Scientist: This site asks a binder to cover aromatic and aliphatic side chains while also satisfying the charges and exposed backbone of the loops around them. The target is a peptidylprolyl isomerase from the fungal group Dikarya, and the binder is an antibody Fv, numbered sequentially along each chain.

The target sequence is: MLVQGVTVDIFEHGDREHYPKKNDIIVIHYDGFLLDPTQPDSKGSKVDSSHDRNEPFRTPICVGKVIKGWDEGIPQLSKGSKARLTITPDYGYGSRGFPPVIPPNASLIFDVELLDIK

The starting design is: VH: EVQLVQSGAEVKKPGSSVKVSCKASGGIFSDYIYSWVRQAPGQGLEWMGAIKAEDGNTNYAQKFQGRVTITADESTSTAYMELSSLRSEDTAVYYCARKAEDSYALEYWGQGTLVTVSS VL: NFMLTQPHSVSESPGKTVTISCTRSSGDIGKYAVQWYQQRPGSAPTTVIYENNKRPSGVPDRFSGSIDSSSNSASLTISGLKTEDEADYYCQSVDLLVFDMVFGGGTKLTVL

Predicted complex (target, then binder):
Amino acid sequence: MLVQGVTVDIFEHGDREHYPKKNDIIVIHYDGFLLDPTQPDSKGSKVDSSHDRNEPFRTPICVGKVIKGWDEGIPQLSKGSKARLTITPDYGYGSRGFPPVIPPNASLIFDVELLDIK
Amino acid sequence: EVQLVQSGAEVKKPGSSVKVSCKASGGIFSDYIYSWVRQAPGQGLEWMGAIKAEDGNTNYAQKFQGRVTITADESTSTAYMELSSLRSEDTAVYYCARKAEDSYALEYWGQGTLVTVSS
Amino acid sequence: NFMLTQPHSVSESPGKTVTISCTRSSGDIGKYAVQWYQQRPGSAPTTVIYENNKRPSGVPDRFSGSIDSSSNSASLTISGLKTEDEADYYCQSVDLLVFDMVFGGGTKLTVL
Repeated sequence: MLVQGVTVDIFEHGDREHYPKKNDIIVIHYDGFLLDPTQPDSKGSKVDSSHDRNEPFRTPICVGKVIKGWDEGIPQLSKGSKARLTITPDYGYGSRGFPPVIPPNASLIFDVELLDIK
Repeated sequence: EVQLVQSGAEVKKPGSSVKVSCKASGGIFSDYIYSWVRQAPGQGLEWMGAIKAEDGNTNYAQKFQGRVTITADESTSTAYMELSSLRSEDTAVYYCARKAEDSYALEYWGQGTLVTVSS
Repeated sequence: NFMLTQPHSVSESPGKTVTISCTRSSGDIGKYAVQWYQQRPGSAPTTVIYENNKRPSGVPDRFSGSIDSSSNSASLTISGLKTEDEADYYCQSVDLLVFDMVFGGGTKLTVL
């Protein structure tokens, strides 16, 4: 199940000591893309980015506040990590998608940097 | 026909809690997401949070995290919003609304519940 | 996430056209569906536009919505203005990642 829903590829390990737990507030930068195997790094159209807002994103984790791929993927990262999350539709926005930007049954790529855990 | 009928107006003292009900009819209660939106006198609409009736998963606006609890009771087709540690600035009309199935529009709205917080 | 900014008030004469703007503070407004609500005094809001430019059944075609990418804004346009159109109007959009709904501050439309 976990292998099917989200795959986590860590580019830069963090402190390997502090990992997010249920109800922690994460502070994170991210760039999200539709998965497109025909593109470099499989990154299709960009769907969202904290960098476009010039502000890190803050959210409770492991509580259903964000997509399931984040709730299961982000806790695998220690503070300071940079990683790629590859997320299946059922761990993302499912058969409904998020019109108009995310079509039905879309897989997603998120490149993330976990800045802090509060 | 879809209807959302809310509980009646309440007067509360600071520091107390209020729990507003929203009884839904028309359709299968567990198929839908119900939002709570408030409106202080002379002010705009403010989204407080939502619940997915199927599994009880909630999503709260950051401003209300820790003070709001939204629940749903399938057996009575009723959603609830409880706001704790009330202050005078919580005086508002509180609406429940049902999200449209195929959009992020709040398609059906309850009649609103006035909550007045005063000493 | 983001804010939606609307003018506080607009006014126009019966029969004329009015446009109410809704500017998104961050993120491309064209990527996230915009809804518009009408609220008459003492009443709950009702939807007049959803998904940028679609009308629910029963909403007259003189209500229209549009997106302007260059100003990162949405607009509600009401043509053939009637006195019954006098109301508060709210835009609304969503935060993609956290599923939060955000309302604009509201615009009071006066029909003179």

Colleague: Every structure here is modelled, and each effect on binding comes from a calculation on the interface rather than a measurement. Each variant is compared with the reference, the best design so far.

Scientist: What happens with light leucine 96 to valine and light aspartate 100 to histidine, both in CDR-L3?

Colleague: The pair is predicted to weaken binding. It shortens a hydrophobic side chain and removes a negative charge, but neither the start nor this variant can be placed reliably on the target, so contacts offer no explanation.

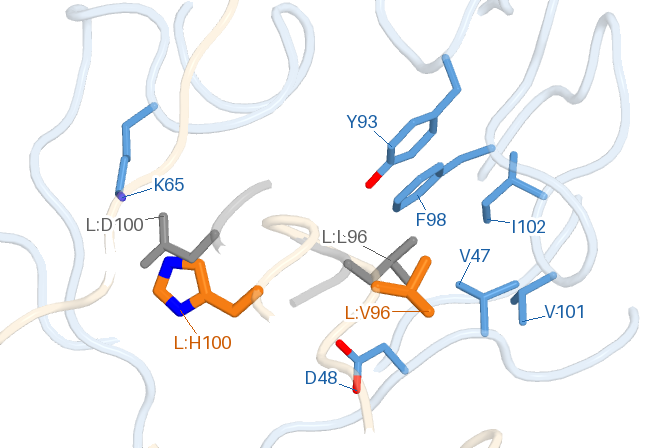
Light leucine 96 to valine and aspartate 100 to histidine, with old side chains gray, new ones orange, and target residues including Lys65, Tyr93 and Phe98 blue. Here and below, any dashes link polar atoms that lie close in one sampled model; some don't hold up in repeat predictions, and the text doesn't count them.

Scientist: And heavy asparagine 59 to tyrosine in CDR-H2, with heavy serine 103 to aspartate in CDR-H3?

Colleague: Binding is predicted to weaken, so both are dropped. Two small polar groups give way to a ring and an acid. With the pose still uncertain, I cannot say whether bulk or charge is responsible.

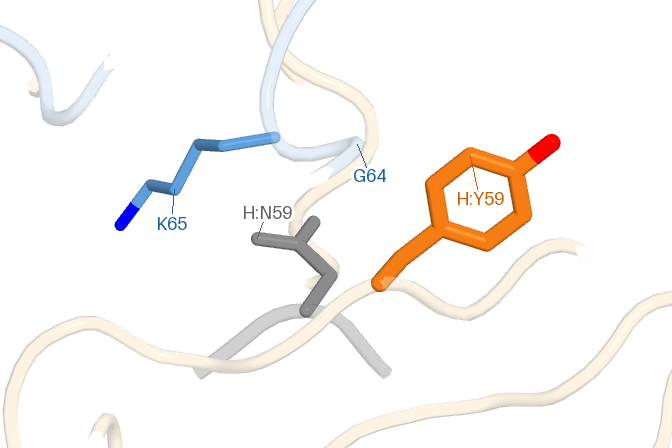
Heavy asparagine 59 to tyrosine, with target Gly64 and Lys65.

Scientist: How about heavy glutamate 101 to aspartate and serine 103 to threonine in CDR-H3, plus light tyrosine 32 to phenylalanine in CDR-L1?

Colleague: Predicted binding stays about the same, and the start remains the reference. These conservative substitutions shorten an acid, add a methyl group and remove a hydroxyl without settling how the antibody sits.

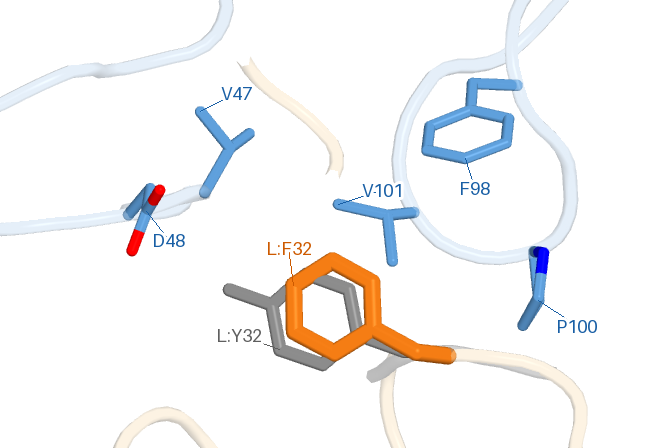
Light tyrosine 32 to phenylalanine, with target Val47, Asp48, Phe98 and Pro100.

Scientist: What about light leucine 96 to phenylalanine with light aspartate 100 to glutamate?

Colleague: That variant is predicted to weaken binding. Both CDR-L3 side chains keep their broad character but grow. Crowding is conceivable, though there is no dependable structure to support it.

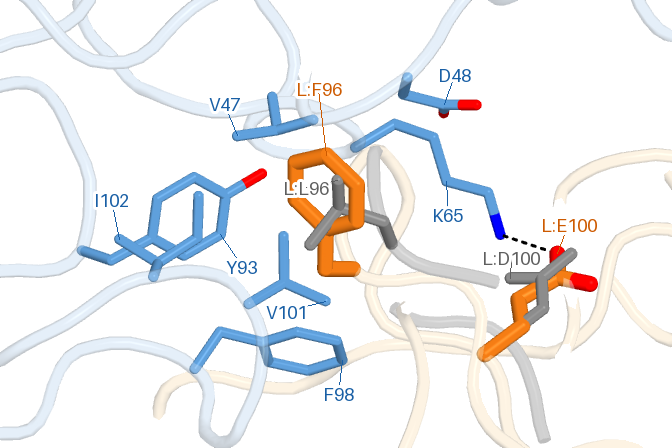
Light leucine 96 to phenylalanine and aspartate 100 to glutamate, with target Lys65, Tyr93 and Phe98.

Scientist: And light leucine 96 to valine alone?

Colleague: By itself it is predicted to weaken binding, so leucine stays. Valine is shorter and branches closer to the backbone, which could affect reach or loop shape. The placement is too doubtful to tell.

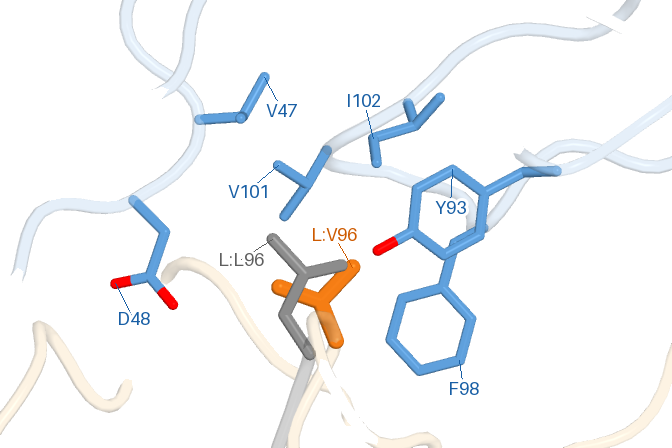
Light leucine 96 to valine, with target Val47, Tyr93, Phe98 and Ile102.

Scientist: What follows from light leucine 96 to lysine and, next to it, light leucine 97 to isoleucine?

Colleague: Together they are predicted to weaken binding and are set aside. Lysine brings a charge that is costly to bury, and isoleucine moves a branch point, but no trustworthy contacts link either to the result.

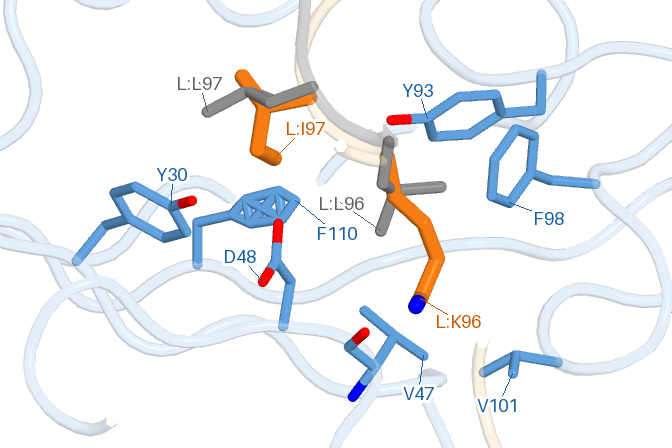
Light leucine 96 to lysine and leucine 97 to isoleucine, with target Tyr30, Tyr93, Phe98 and Phe110.

Scientist: How does heavy tyrosine 104 to glutamine in CDR-H3 fare with light valine 94 to tryptophan in CDR-L3?

Colleague: The prediction is essentially unchanged, so the pair is not adopted. One loop loses an aromatic side chain and the other gains one. The pose remains unresolved, and the substitutions could be neutral or could cancel.

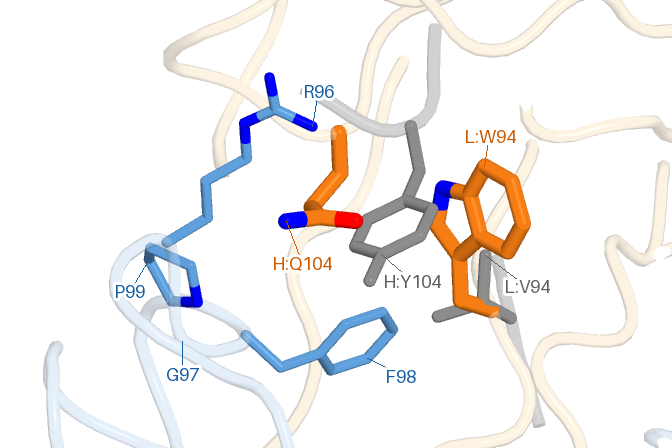
Heavy tyrosine 104 to glutamine and light valine 94 to tryptophan, with target Arg96, Phe98 and Pro99.

Scientist: And light valine 98 to isoleucine, also in CDR-L3?

Colleague: It leaves predicted binding about where it is. One extra carbon gives no evident advantage and no firm placement, so valine stays.

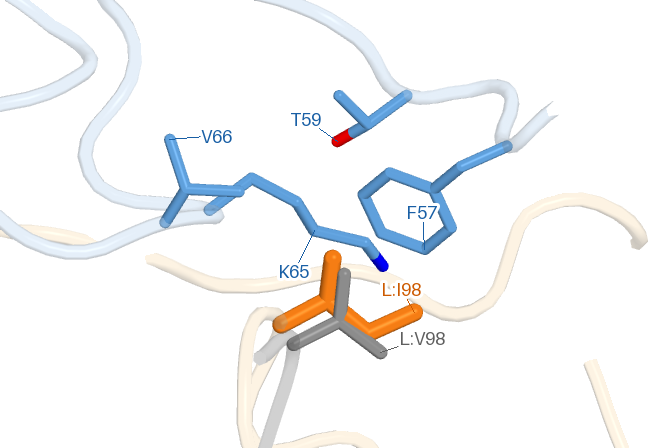
Light valine 98 to isoleucine, with target Phe57, Thr59, Lys65 and Val66.

Scientist: What of heavy tyrosine 104 to aspartate, with light lysine 31 to glutamate in CDR-L1?

Colleague: This combination is predicted to weaken binding. It makes the antibody more negative, replacing a ring with an acid and reversing a charge. Without a reliable pose, the cause stays open.

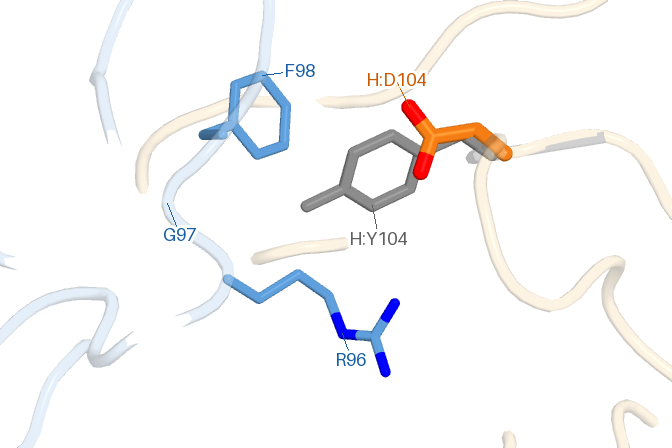
Heavy tyrosine 104 to aspartate, with target Arg96, Gly97 and Phe98.

Scientist: And heavy tyrosine 104 to glutamine alone?

Colleague: It is predicted to strengthen binding and becomes the reference. The complex now has a well-defined pose, in which heavy Gln104 rests against target Phe98 and hydrogen bonds to the backbone of target Pro99. Glutamine plausibly suits this loop because it offers both a short hydrocarbon stretch and an amide donor. Since the gain disappears when light Trp94 accompanies it, that bulky ring appears to cancel the benefit.

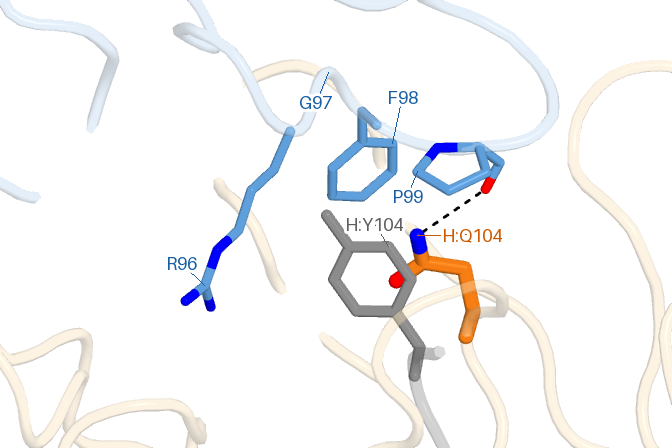
Heavy tyrosine 104 to glutamine, with target Arg96, Gly97, Phe98 and Pro99.

Scientist: From there, what about heavy glutamine 104 to leucine, light serine 26 to threonine in CDR-L1, and light phenylalanine 99 to serine in CDR-L3?

Colleague: The three are predicted to weaken binding, and none is kept. Heavy Leu104 still meets target Phe98 but cannot make the hydrogen bond to Pro99. Light Ser26 touches target Arg53, whereas threonine has no consistent partner. Light Phe99 lies against target Val66, Ile67, Tyr93 and Phe98, while serine only grazes Lys65.

Elsewhere, light Ala33 loses target Pro100. Target Arg96 gains a hydrogen bond with the backbone of heavy Glu101, but also has the like charge of heavy Lys99 nearby. Uncovering the hydrophobic patch looks costly, though no substitution is isolated here.

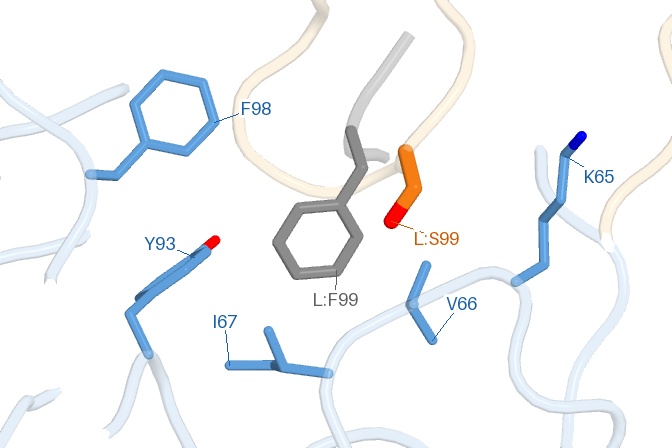
Light phenylalanine 99 to serine, with target Lys65, Val66, Ile67, Tyr93 and Phe98.

Scientist: What does light lysine 31 to phenylalanine do?

Colleague: It is predicted to weaken binding, so lysine stays. Light Lys31 contacts target Val47 and hydrogen bonds to the backbone of Lys46. The ring meets target Val47, Asp48 and Val101 but gives up that bond. Light Tyr32 gains a hydrogen bond to target Arg53, while light Ala33 loses target Pro100. I infer that the added packing does not repay the lost backbone interaction.

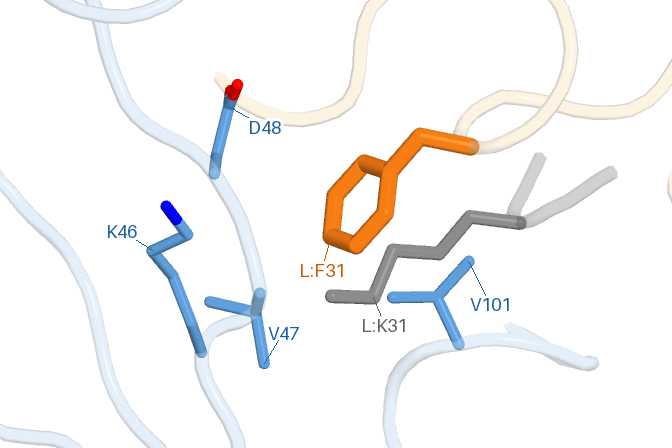
Light lysine 31 to phenylalanine, with target Lys46, Val47, Asp48 and Val101.

Scientist: How about heavy asparagine 57 to lysine in CDR-H2, with light leucine 96 to valine and light leucine 97 to methionine?

Colleague: This variant is predicted to strengthen binding greatly, and all three substitutions enter the reference. Heavy Lys57 reaches target Gly64, where asparagine has no lasting contact. Light Met97 keeps leucine's contacts in the target's aromatic pocket of Tyr30, Phe57, Trp70 and Phe110, and adds Asp48. Light Val96 trades target Val101 and Ile102 for Asp48, retaining Val47, Tyr93 and Phe98 as well as its own backbone hydrogen bond to Tyr93.

The surroundings shift too. Light Asn1 engages target Arg53, and light Lys31 bonds backbone to backbone with target Val101. Hydrogen bonds from heavy Asp31 to target Arg96 and from light Tyr32 to target Asp48 disappear, as does the packing of light Ala33 against target Pro100.

Flexible methionine may fit well among the rings, but the credit belongs to the set. Valine alone is unfavorable in the starting design, so here it may be either helpful or merely tolerated.

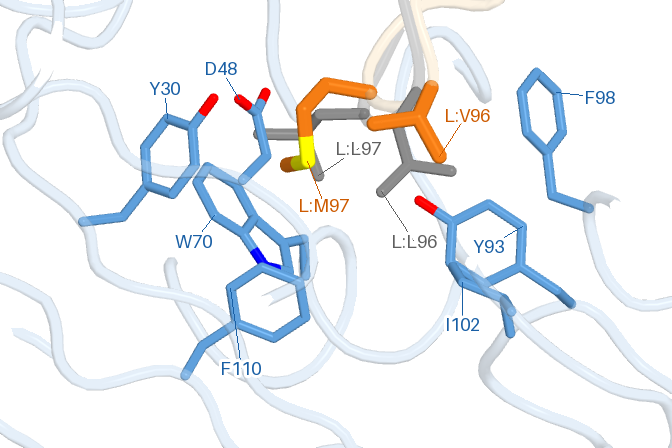
Light leucine 97 to methionine and leucine 96 to valine, with target Tyr30, Asp48, Trp70, Tyr93 and Phe110.

Scientist: And heavy lysine 52 to aspartate in CDR-H2, with light alanine 33 to glycine in CDR-L1?

Colleague: Binding is predicted to strengthen, and both are carried forward. Heavy Lys52 has no stable target partner, whereas aspartate lies against target Arg96 and forms a salt bridge. Light Ala33 only brushes target Pro99 and Pro100, and glycine makes no persistent contact.

Target Arg96 also gains packing from heavy Ile33 and a hydrogen bond with the backbone of heavy Asp31, while losing its packing and salt bridge with heavy Glu101. Light Tyr32 picks up target Phe98, and heavy Asn59 loses a hydrogen bond to target Lys65. The charge reversal seems to give the arginine a better seat, although glycine may contribute by making room.

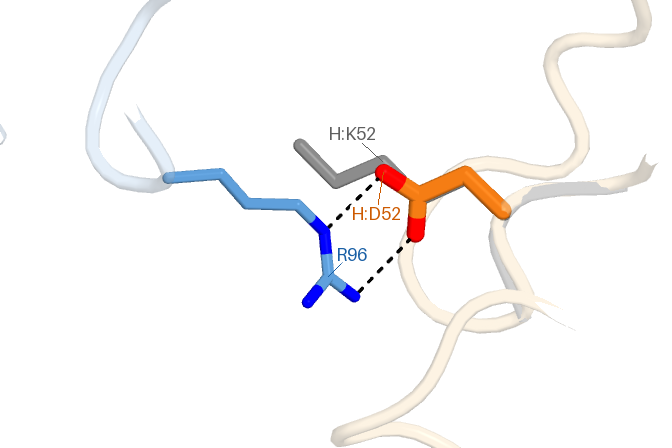
Heavy lysine 52 to aspartate, with target Arg96 and the old binder laid onto the new pose.

Scientist: What about heavy tyrosine 32 to threonine in CDR-H1?

Colleague: No appreciable change is predicted, so tyrosine remains. Either side chain only skims target Arg96, which may explain the tolerance. Hydrogen bonds appear from the heavy Ser30 backbone to target Arg96 and from heavy Asn59 to target Lys65, without a net benefit.

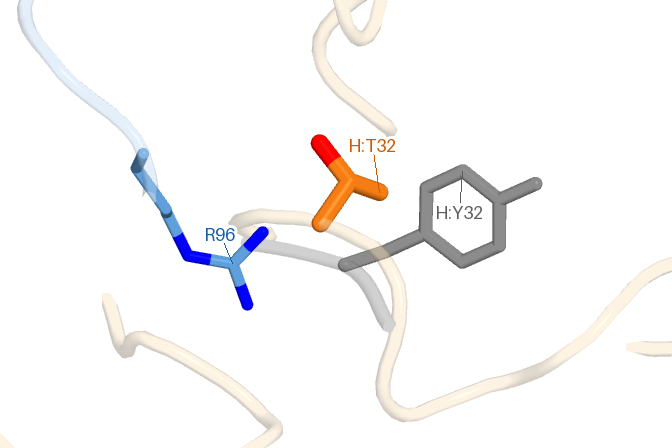
Heavy tyrosine 32 to threonine, with target Arg96.

Scientist: And light methionine 97 to phenylalanine?

Colleague: That substitution is predicted to weaken binding sharply, so methionine stays. Phenylalanine keeps target Tyr30, Asp48 and Phe110 but loses Phe57 and Trp70. Light Lys31 stops packing against target Val101. Light Tyr32 gains a hydrogen bond to target Asp48, but loses one to the Val47 backbone along with its contact with Phe98. A rigid ring probably cannot follow the pocket's contours as methionine does, and disturbs the neighboring loop.

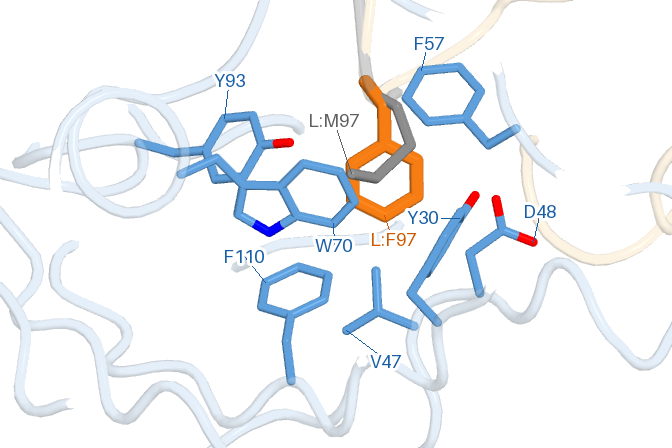
Light methionine 97 to phenylalanine, with target Tyr30, Asp48, Phe57, Trp70 and Phe110.

Scientist: Which design ranks best overall?

Colleague: The one with heavy Asp52, Lys57 and Gln104 and light Gly33, Val96 and Met97. Together these are predicted to strengthen binding greatly over the start, with a confidently modelled interface.

Its sequence is: VH: EVQLVQSGAEVKKPGSSVKVSCKASGGIFSDYIYSWVRQAPGQGLEWMGAIDAEDGKTNYAQKFQGRVTITADESTSTAYMELSSLRSEDTAVYYCARKAEDSQALEYWGQGTLVTVSS VL: NFMLTQPHSVSESPGKTVTISCTRSSGDIGKYGVQWYQQRPGSAPTTVIYENNKRPSGVPDRFSGSIDSSSNSASLTISGLKTEDEADYYCQSVDVMVFDMVFGGGTKLTVL

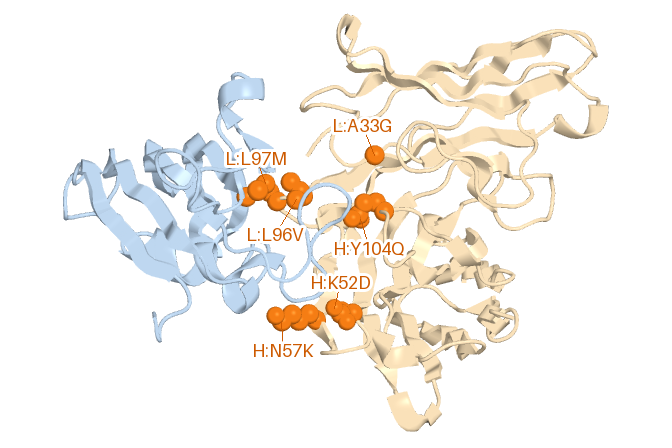
The whole final complex, with the target pale blue, the binder pale orange, and side chains that differ from the start as orange spheres.

Scientist: So what does this target want from a binder?

Colleague: The predictions favor a hydrophobic CDR-L3 with carefully matched shapes. Flexible light Met97 occupies the aromatic pocket, the ring of light Phe99 covers target Ile67, Tyr93 and Phe98, and compact light Val94, Val96 and Val98 pack alongside.

Around that core, they favor hydrogen bond donors for exposed backbone: heavy Gln104 for target Pro99, and light Lys31 and Tyr32 for target Lys46 and Val47. Acids meet the target's basic residues, with heavy Asp52 at Arg96 and light Asp100 at Lys65.

They argue against phenylalanine at light 97 or 31 and, by comparison of variants, tryptophan at light 94. Less certainly, because other substitutions accompany them, they disfavor serine at light 99 and leucine or aspartate at heavy 104. Even at so aromatic a site, fit and polar partners appear to matter more than added rings.